# Sequence edits in a minibinder against the chloroplast ATP synthase epsilon chain

The target was the chloroplastic ATP synthase epsilon chain from Streptophyta.

Target sequence: MSFQVRIIAPNGIIWDSEAEEIILSTNTGKIGVLTNHTSLLTGLDIGTIRIRALNNQWNTLALMSGFAVIKDNVATIIVSEAENGANIKSEEAQTQLEEAKSYFNTAKGTKNEVEANLAVKRAETRLKASQNL

Starting binder sequence: DKEEEEDKKFIQEYIKEMLKIAKEHLEKGDLDEALKALDEKFKKYSKKIKSKQKKAQLKFLKEMFKKVLKELQ

Co-folded model of the target and the binder:
């Protein structure tokens, strides 16, 4: 049993394939979606999406911000930015995470703290995606 | 860097507003008011965003969300 998964960003379609399962990072937590899931409109947190393909292999993408619509066995994910983890170099993602953590340490307790924390979350998400986690 | 992160923060805030508007629409069933509210909030957040690229991302999200609300009707 499968359903269609589409990930759309301003620069085009990032992913468009059938899946047996996806795991979304929503504003209220992670949810799993299988075929025949009821209709849903939800916000997406900065986080990964994990997609289990028909060959039981998992693919992981980094999503920055957006929303998802699940209806009629189609999961449509619309985000401001998306990256396929296979296209992210883990070494670069690790370096970027270290830089983001350093910035957060200096921004903690200042008016920049929220933005710095979000930068850490973005970098962590990219690293996880690069590791297929 | 700081300017880009601030723009991204405002995009996230607008997405939260879109979801609040959708919740109110589903409770009241007033699509026209929801679409109007999306446009009003868009103007507010678009003015806060400095990057032309990030403004275009905000508009993309708004237009896609409008399509979703119309289909859920």
């Amino acid at each position: 049993m499968s359903f269609q998964v589409r990930i759309i960003a301003p620069n085009g379609i990032i992913w468009d394939s059938e899946a047996e399962e996806i795991i979304l990072s929503t504003n209220t937590g992670k949810i799993g979606v299988l075929t025949n899931h009821t209709s849903l409109l939800t916000g997406l947190d900065i986080g990964t999406i994990r997609i289990r393909a028909l060959n039981n292999q998992w693919n992981t993408l980094a999503l920055m911000s957006g929303f998802a619509v699940i209806k009629d066995n189609v999961a449509t994910i619309i985000v401001s930015e998306a990256e396929n983890g296979a296209n992210i170099k883990s070494e670069e993602a690790q370096t970027q995470l270290e830089e983001a953590k350093s910035y957060f340490n200096t921004a903690k307790g200042t008016k920049n703290e929220v933005e710095a924390n979000l930068a850490v979350k973005r970098a962590e998400t990219r690293l996880k995606a690069s590791q297929n986690l | 860097d700081k300017e880009e992160e601030e723009d991204k923060k405002f995009i996230q805030e607008y997405i939260k507003e879109m979801l609040k508007i959708a919740k109110e629409h589903l409770e009241k069933g007033d699509l026209d008011e929801a679409l109007k509210a999306l446009d009003e909030k868009f103007k507010k957040y678009s003015k806060k965003i400095k990057s032309k690229q990030k403004k275009a991302q905000l508009k993309f999200l708004k237009e896609m969300f409008k399509k979703v609300l119309k289909e859920l009707q």

All structures and binding outcomes described here were computed, not measured.

## 1. Design Q12I/I15T/L72Q

For Q12I/I15T/L72Q, predicted binding moved sharply downward from the starting sequence. In binder helix 1, Gln12 had hydrogen-bonded to target Ser65 and Arg122, and Ile15 had rested on target Ser65 and Gly66. In helix 3, Leu72 had touched target Leu41. The edited binder could not be placed reliably, so no single edit could be blamed.

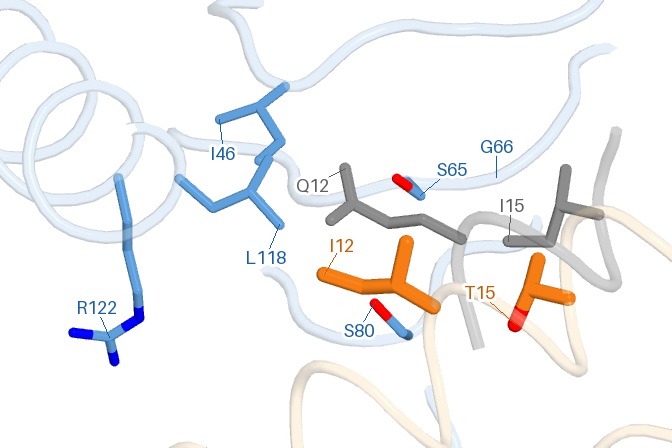
Q12I/I15T near target Ile46, Ser65, Gly66 and Arg122, with old side chains gray, new ones orange and target residues blue. These views use one predicted model apiece and draw its polar contacts as dashes; the text goes by what most predictions agree on, which may be fewer bonds.

## 2. Design Q12K

Within the binder, Q12K left predicted affinity about unchanged. Lysine traded the glutamine's hydrogen bonds, and its packing on target Ile46 and Leu118, for a salt bridge with target Asp45. Binder Glu5 also lost its bridge to target Arg122. The gains and losses may have cancelled, and the parent sequence was kept.

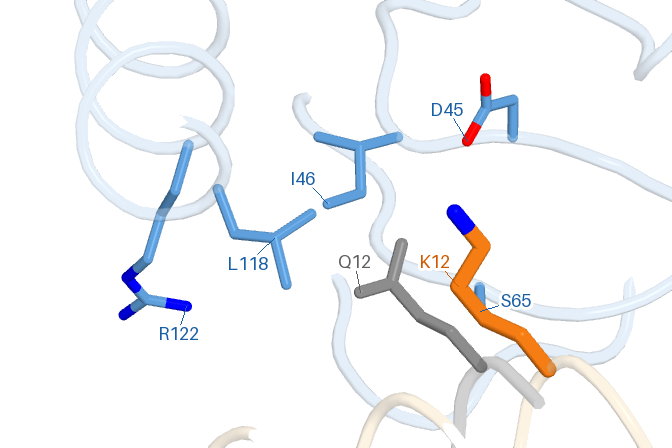
Q12K near target Asp45, Ser65 and Arg122.

## 3. Design E6V/L19H/Q57I

E6V/L19H/Q57I produced a large predicted loss. Valine removed a negative charge near target Glu115 but made no lasting contact. Binder residue 19 moved from target Gly43 to Leu41 and Phe67, while binder Ile57 stayed on target Pro10. The binder shifted and lost contacts with target Glu115 and Arg122, which may have outweighed any relief of repulsion.

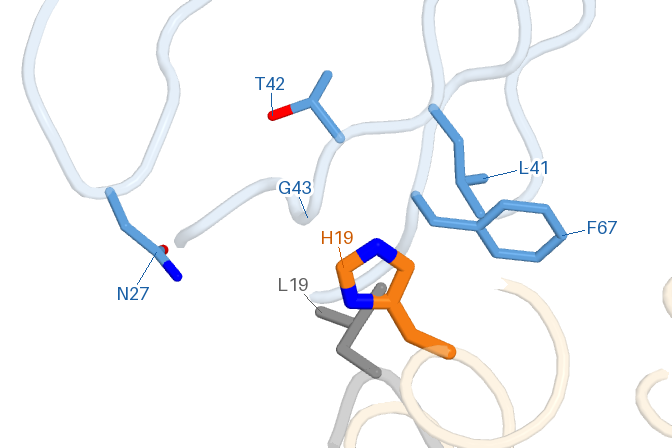
L19H near target Leu41, Gly43 and Phe67.

## 4. Design E71D

Variant E71D was predicted to be roughly at parity with the parent sequence and was not retained. Binder Glu71, late in helix 3, had formed a backbone hydrogen bond with target Lys71, which the shorter aspartate only grazed. That bond apparently contributed little.

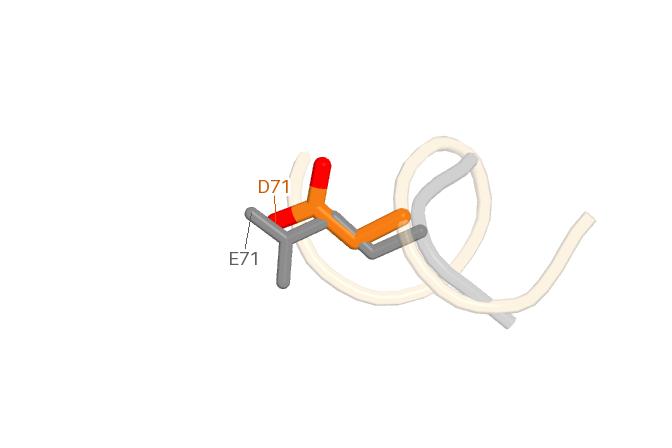
E71D, with no target residue close enough to be drawn.

## 5. Design L61V

With L61V, the binder was predicted to hold the target far less tightly. Leu61, in binder helix 3, had packed against target strand residues Ile78 and Val79, whereas valine touched Phe67 instead. Binder Gln12 also left target Ile46 and Leu118. Valine is shorter and less suited to helices, so hydrophobicity alone was probably insufficient here.

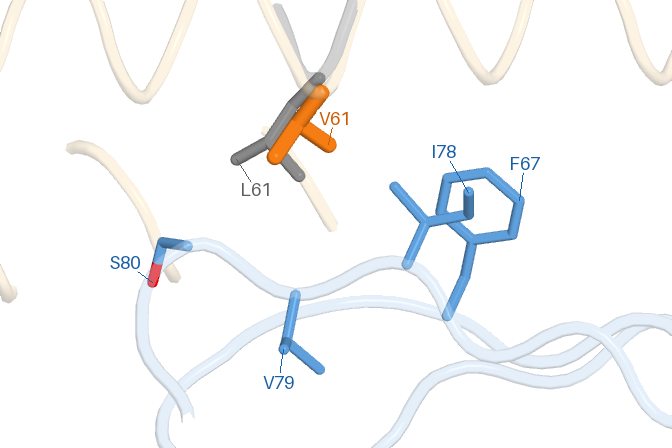
L61V near target Phe67, Ile78 and Val79.

## 6. Design E5D/F65L/E71A

For E5D/F65L/E71A, the direction of predicted binding was steeply downward. Binder residue 5 gave up target Ala119 and its salt bridge with Arg122, settling against Glu115. Binder residue 65 kept target Phe67 but lost Leu41, and Ala71 made no persistent contact. The shorter side chains plausibly weakened both helices' hold, although their effects were not separated.

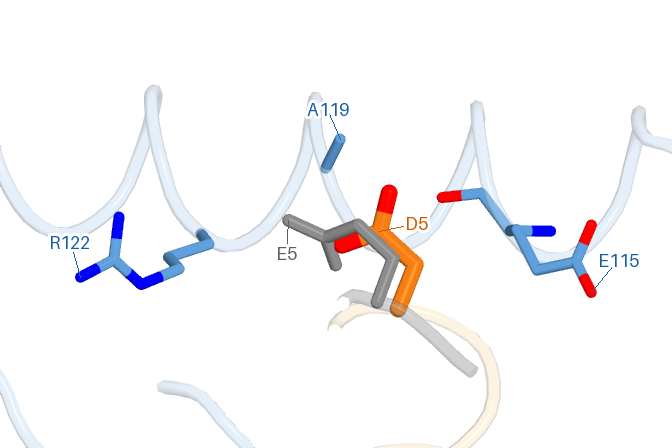
E5D near target Glu115, Ala119 and Arg122.

## 7. Design E5G/L61N/M64L

The E5G/L61N/M64L edits greatly decreased predicted affinity, and no dependable bound arrangement emerged. Glycine removed the side chain that had paired with target Arg122, while binder residues 61 and 64 had both covered target Ile78. A polar asparagine on that nonpolar patch was a plausible cause, given the sensitivity of position 61 in design 5.

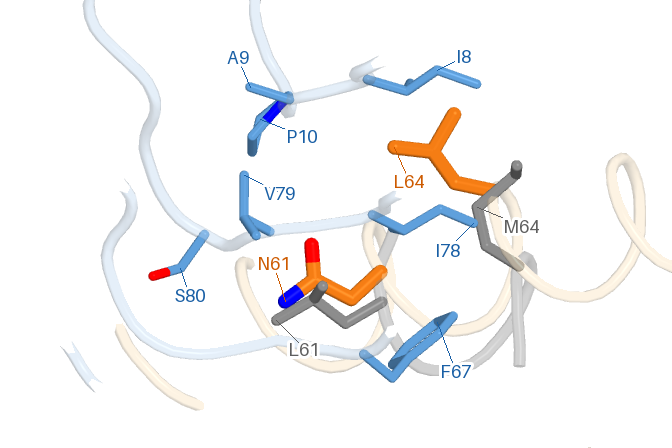
L61N/M64L near target Phe67, Ile78 and Val79.

## 8. Design K8H

K8H yielded a predicted gain and became the parent sequence. Lys8, in binder helix 1, had bridged to target Glu81 but lay against the similarly charged Arg122. Histidine instead hydrogen-bonded to target Asp45 and packed on Ile46 and Leu118. Binder Leu61 gained target Phe67, although binder Lys9 lost some packing. The largely neutral ring probably suited this mixed polar and nonpolar site.

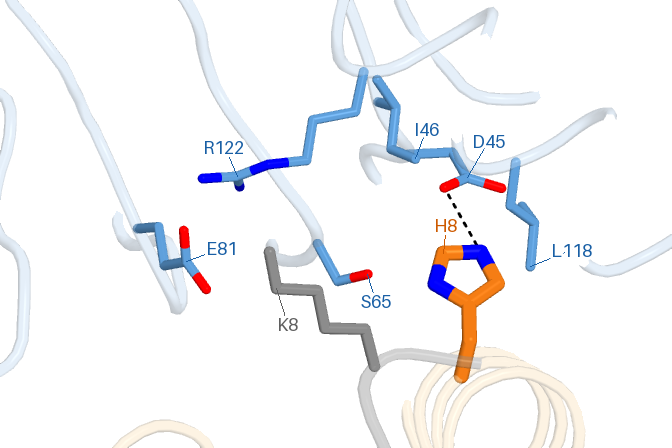
K8H near target Asp45, Ile46, Glu81, Leu118 and Arg122.

## 9. Design F65S

Variant F65S showed a large drop in predicted affinity relative to the new parent sequence. Phe65, in binder helix 3, had spanned target Leu41 and Phe67, but serine reached only Phe67. The small polar side chain probably left this hydrophobic surface poorly covered. Leucine had lost the same contact in design 6.

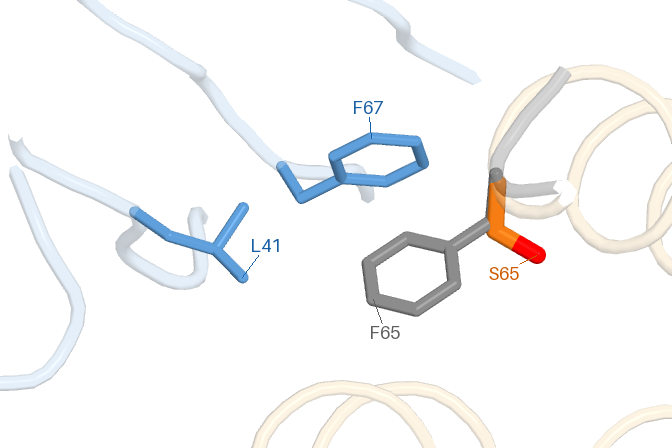
F65S near target Leu41 and Phe67.

## 10. Design I15G/Q57M/V68I

With I15G/Q57M/V68I, predicted binding was much weaker. Binder Met57 added target Pro10 and Glu81 to the existing Ser80 contact, and binder Ile68 kept target Phe67 and Val69. Glycine, however, abandoned target Ser65 and Gly66, and binder Gln12 lost its hydrogen bond to that serine. Lost packing and a more flexible helix 1 were plausible causes, though I15G was not tested alone.

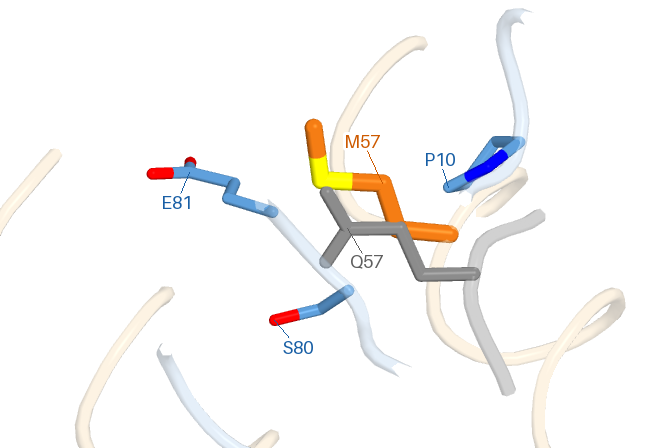
Q57M near target Pro10, Ser80 and Glu81.

## 11. Design H8R/Q12R/I15V

For H8R/Q12R/I15V, predicted binding moved upward, and this design became the parent sequence. Binder Arg8 exchanged the histidine's contacts for a salt bridge with target Glu81 and packing on Arg122. Binder Arg12 replaced several hydrogen bonds with a salt bridge to target Asp45 and packing on Leu118. Val15 preserved contact with target Ser65 and Gly66, and binder Lys9 regained its packing on target Glu115 and Leu118.

Pairing with both acidic loop residues may have outweighed repulsion from target Lys121 and Arg122, but no edit could be credited individually.

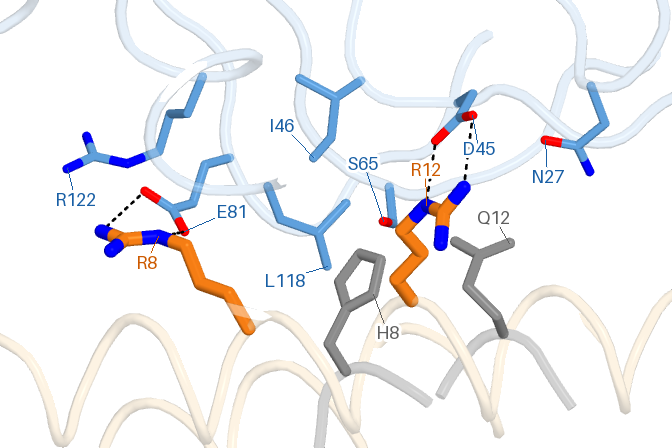
H8R/Q12R near target Asp45, Glu81, Leu118 and Arg122.

## 12. Design F60M

Within binder helix 3, F60M sharply reduced predicted affinity. Phenylalanine had lain across target Ile8, Ala9, Pro10 and Ile78, and methionine retained all but Ile8. The change in contacts was modest for so large an effect, suggesting that the broad, rigid ring fitted this surface better than a flexible chain.

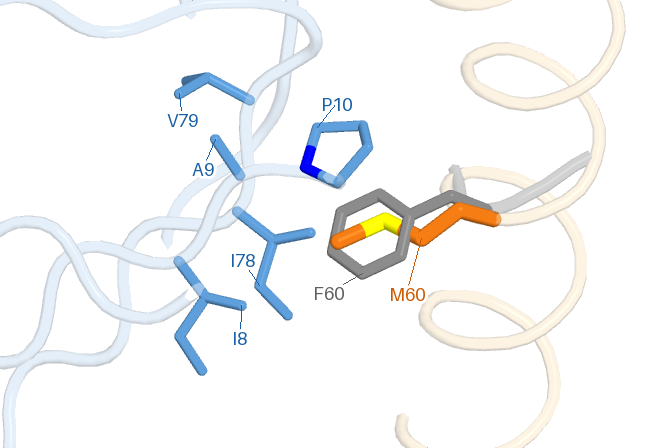
F60M near target Ile8, Ala9, Pro10 and Ile78.

## 13. Design L19Y/M64Q/E71Q

L19Y/M64Q/E71Q was roughly neutral in the prediction and was not carried forward. Binder Tyr19 added target Leu41, Phe67 and a hydrogen bond to the Gly43 backbone. Gln64 moved from target Ile78 to Ile8, and Gln71 hydrogen-bonded to target Lys71, Val74 and Thr76. The binder also shifted, detaching its Lys2 from target Tyr103 and its Glu5 from target Ala119 and Arg122, which may have offset these additions.

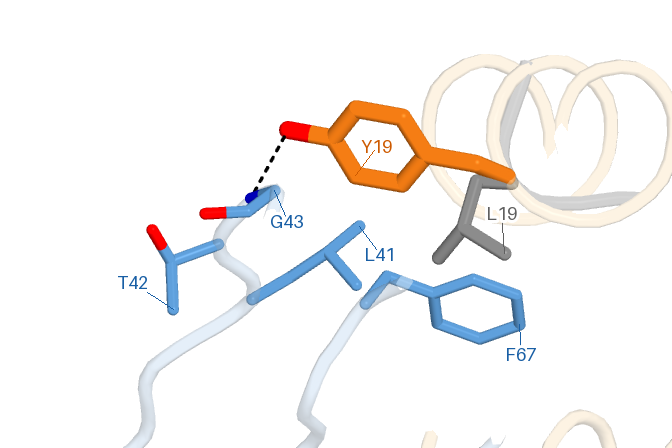
L19Y near target Leu41, Thr42, Gly43 and Phe67, with the old binder laid onto the new pose.

## 14. Design Q73N

Variant Q73N had about the same predicted affinity as the parent sequence, which was kept. Neither side chain at the binder's C-terminus engaged the target consistently, so shortening it presumably mattered little.

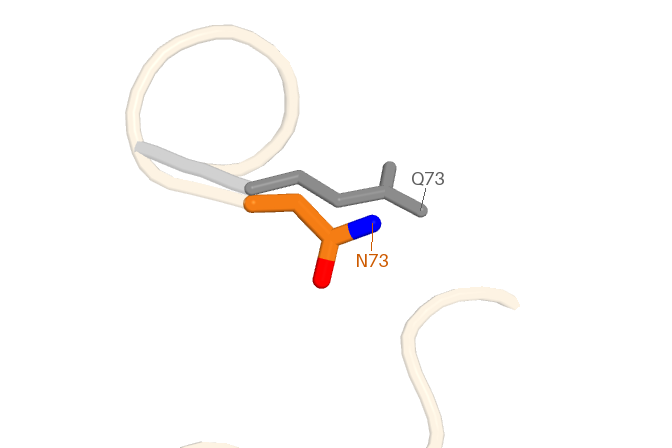
Q73N, with no target residue near enough to be shown.

## 15. Design R8I/R12Q/L19D

With R8I/R12Q/L19D, the binder was expected to bind less tightly. Binder Ile8 still touched target Arg122 but could not bridge to Glu81. Binder Gln12 hydrogen-bonded to target Asp45 and Ser65, losing the salt bridge and the Leu118 contact. Asp19 replaced packing on target Thr42 and Gly43 with hydrogen bonds to Asn27 and the Gly43 backbone. The new bonds apparently did not compensate for the lost packing and charge pairs.

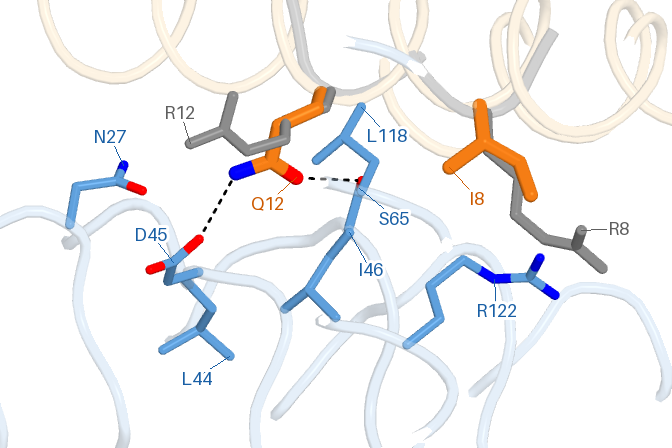
R8I/R12Q near target Asp45, Ser65, Leu118 and Arg122.

## 16. Design M18Q/D39E/M64Q

For M18Q/D39E/M64Q, predicted binding moved in neither direction appreciably, and the parent sequence was kept. Binder Gln18 only brushed target Phe67, on which methionine had packed. Residue 39, in binder helix 2, had no regular target contact in either form, and Gln64 stayed on target Ile78. Neither methionine therefore seemed essential.

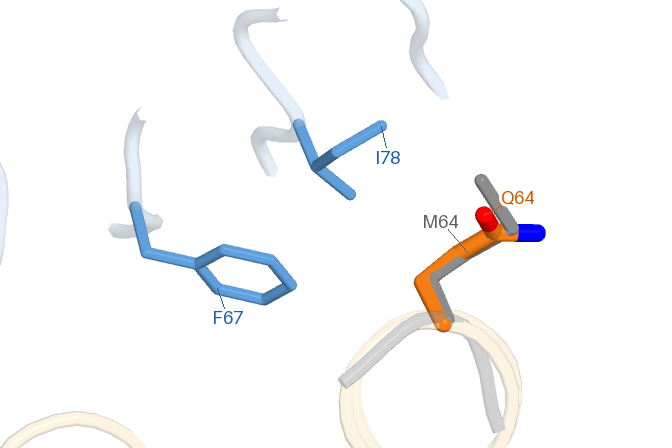
M64Q near target Phe67 and Ile78.

## 17. Final sequence and target preferences

The best design was design 11, which differed from the start by K8R/Q12R/I15V. It was predicted to bind far better than the starting sequence, with a confidently modelled interface.

Final binder sequence: DKEEEEDRKFIREYVKEMLKIAKEHLEKGDLDEALKALDEKFKKYSKKIKSKQKKAQLKFLKEMFKKVLKELQ

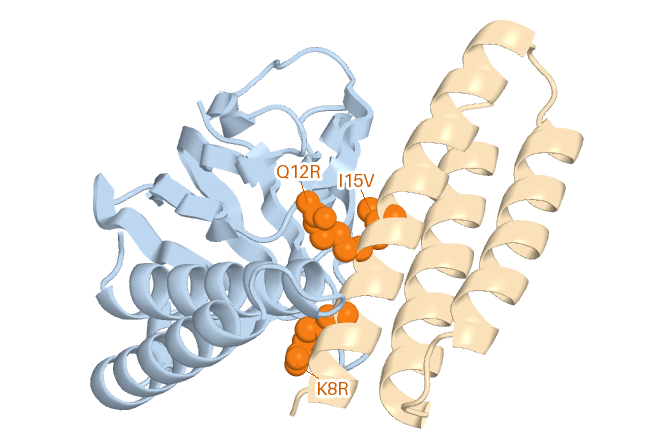
The final complex, with the target pale blue, the binder pale orange and side chains differing from the start as orange spheres.

In binder helix 3, the predictions favored large hydrophobic side chains: Phe60 over target Ile8, Pro10 and Ile78, Leu61 on target Ile78 and Val79, and Phe65 across target Leu41 and Phe67. The single replacement tested at each position was very costly, even when it remained nonpolar.

In binder helix 1, they favored arginines at 8 and 12, paired with target Glu81 and Asp45, together with valine at 15 against target Ser65 and Gly66. Histidine at 8 offered another route to improvement. Binder Glu5 and Lys9 supplied further salt bridges, to target Arg122 and Glu115.

Binder positions 18, 39, 64, 71 and 73 tolerated the polar replacements tried in neutral designs. Glycine at 5 or 15 and aspartate at 5 or 19 appeared only in unfavorable combinations. The clearest changes to avoid, according to the predictions, were those that reduced the nonpolar coverage provided by binder residues 60, 61 and 65.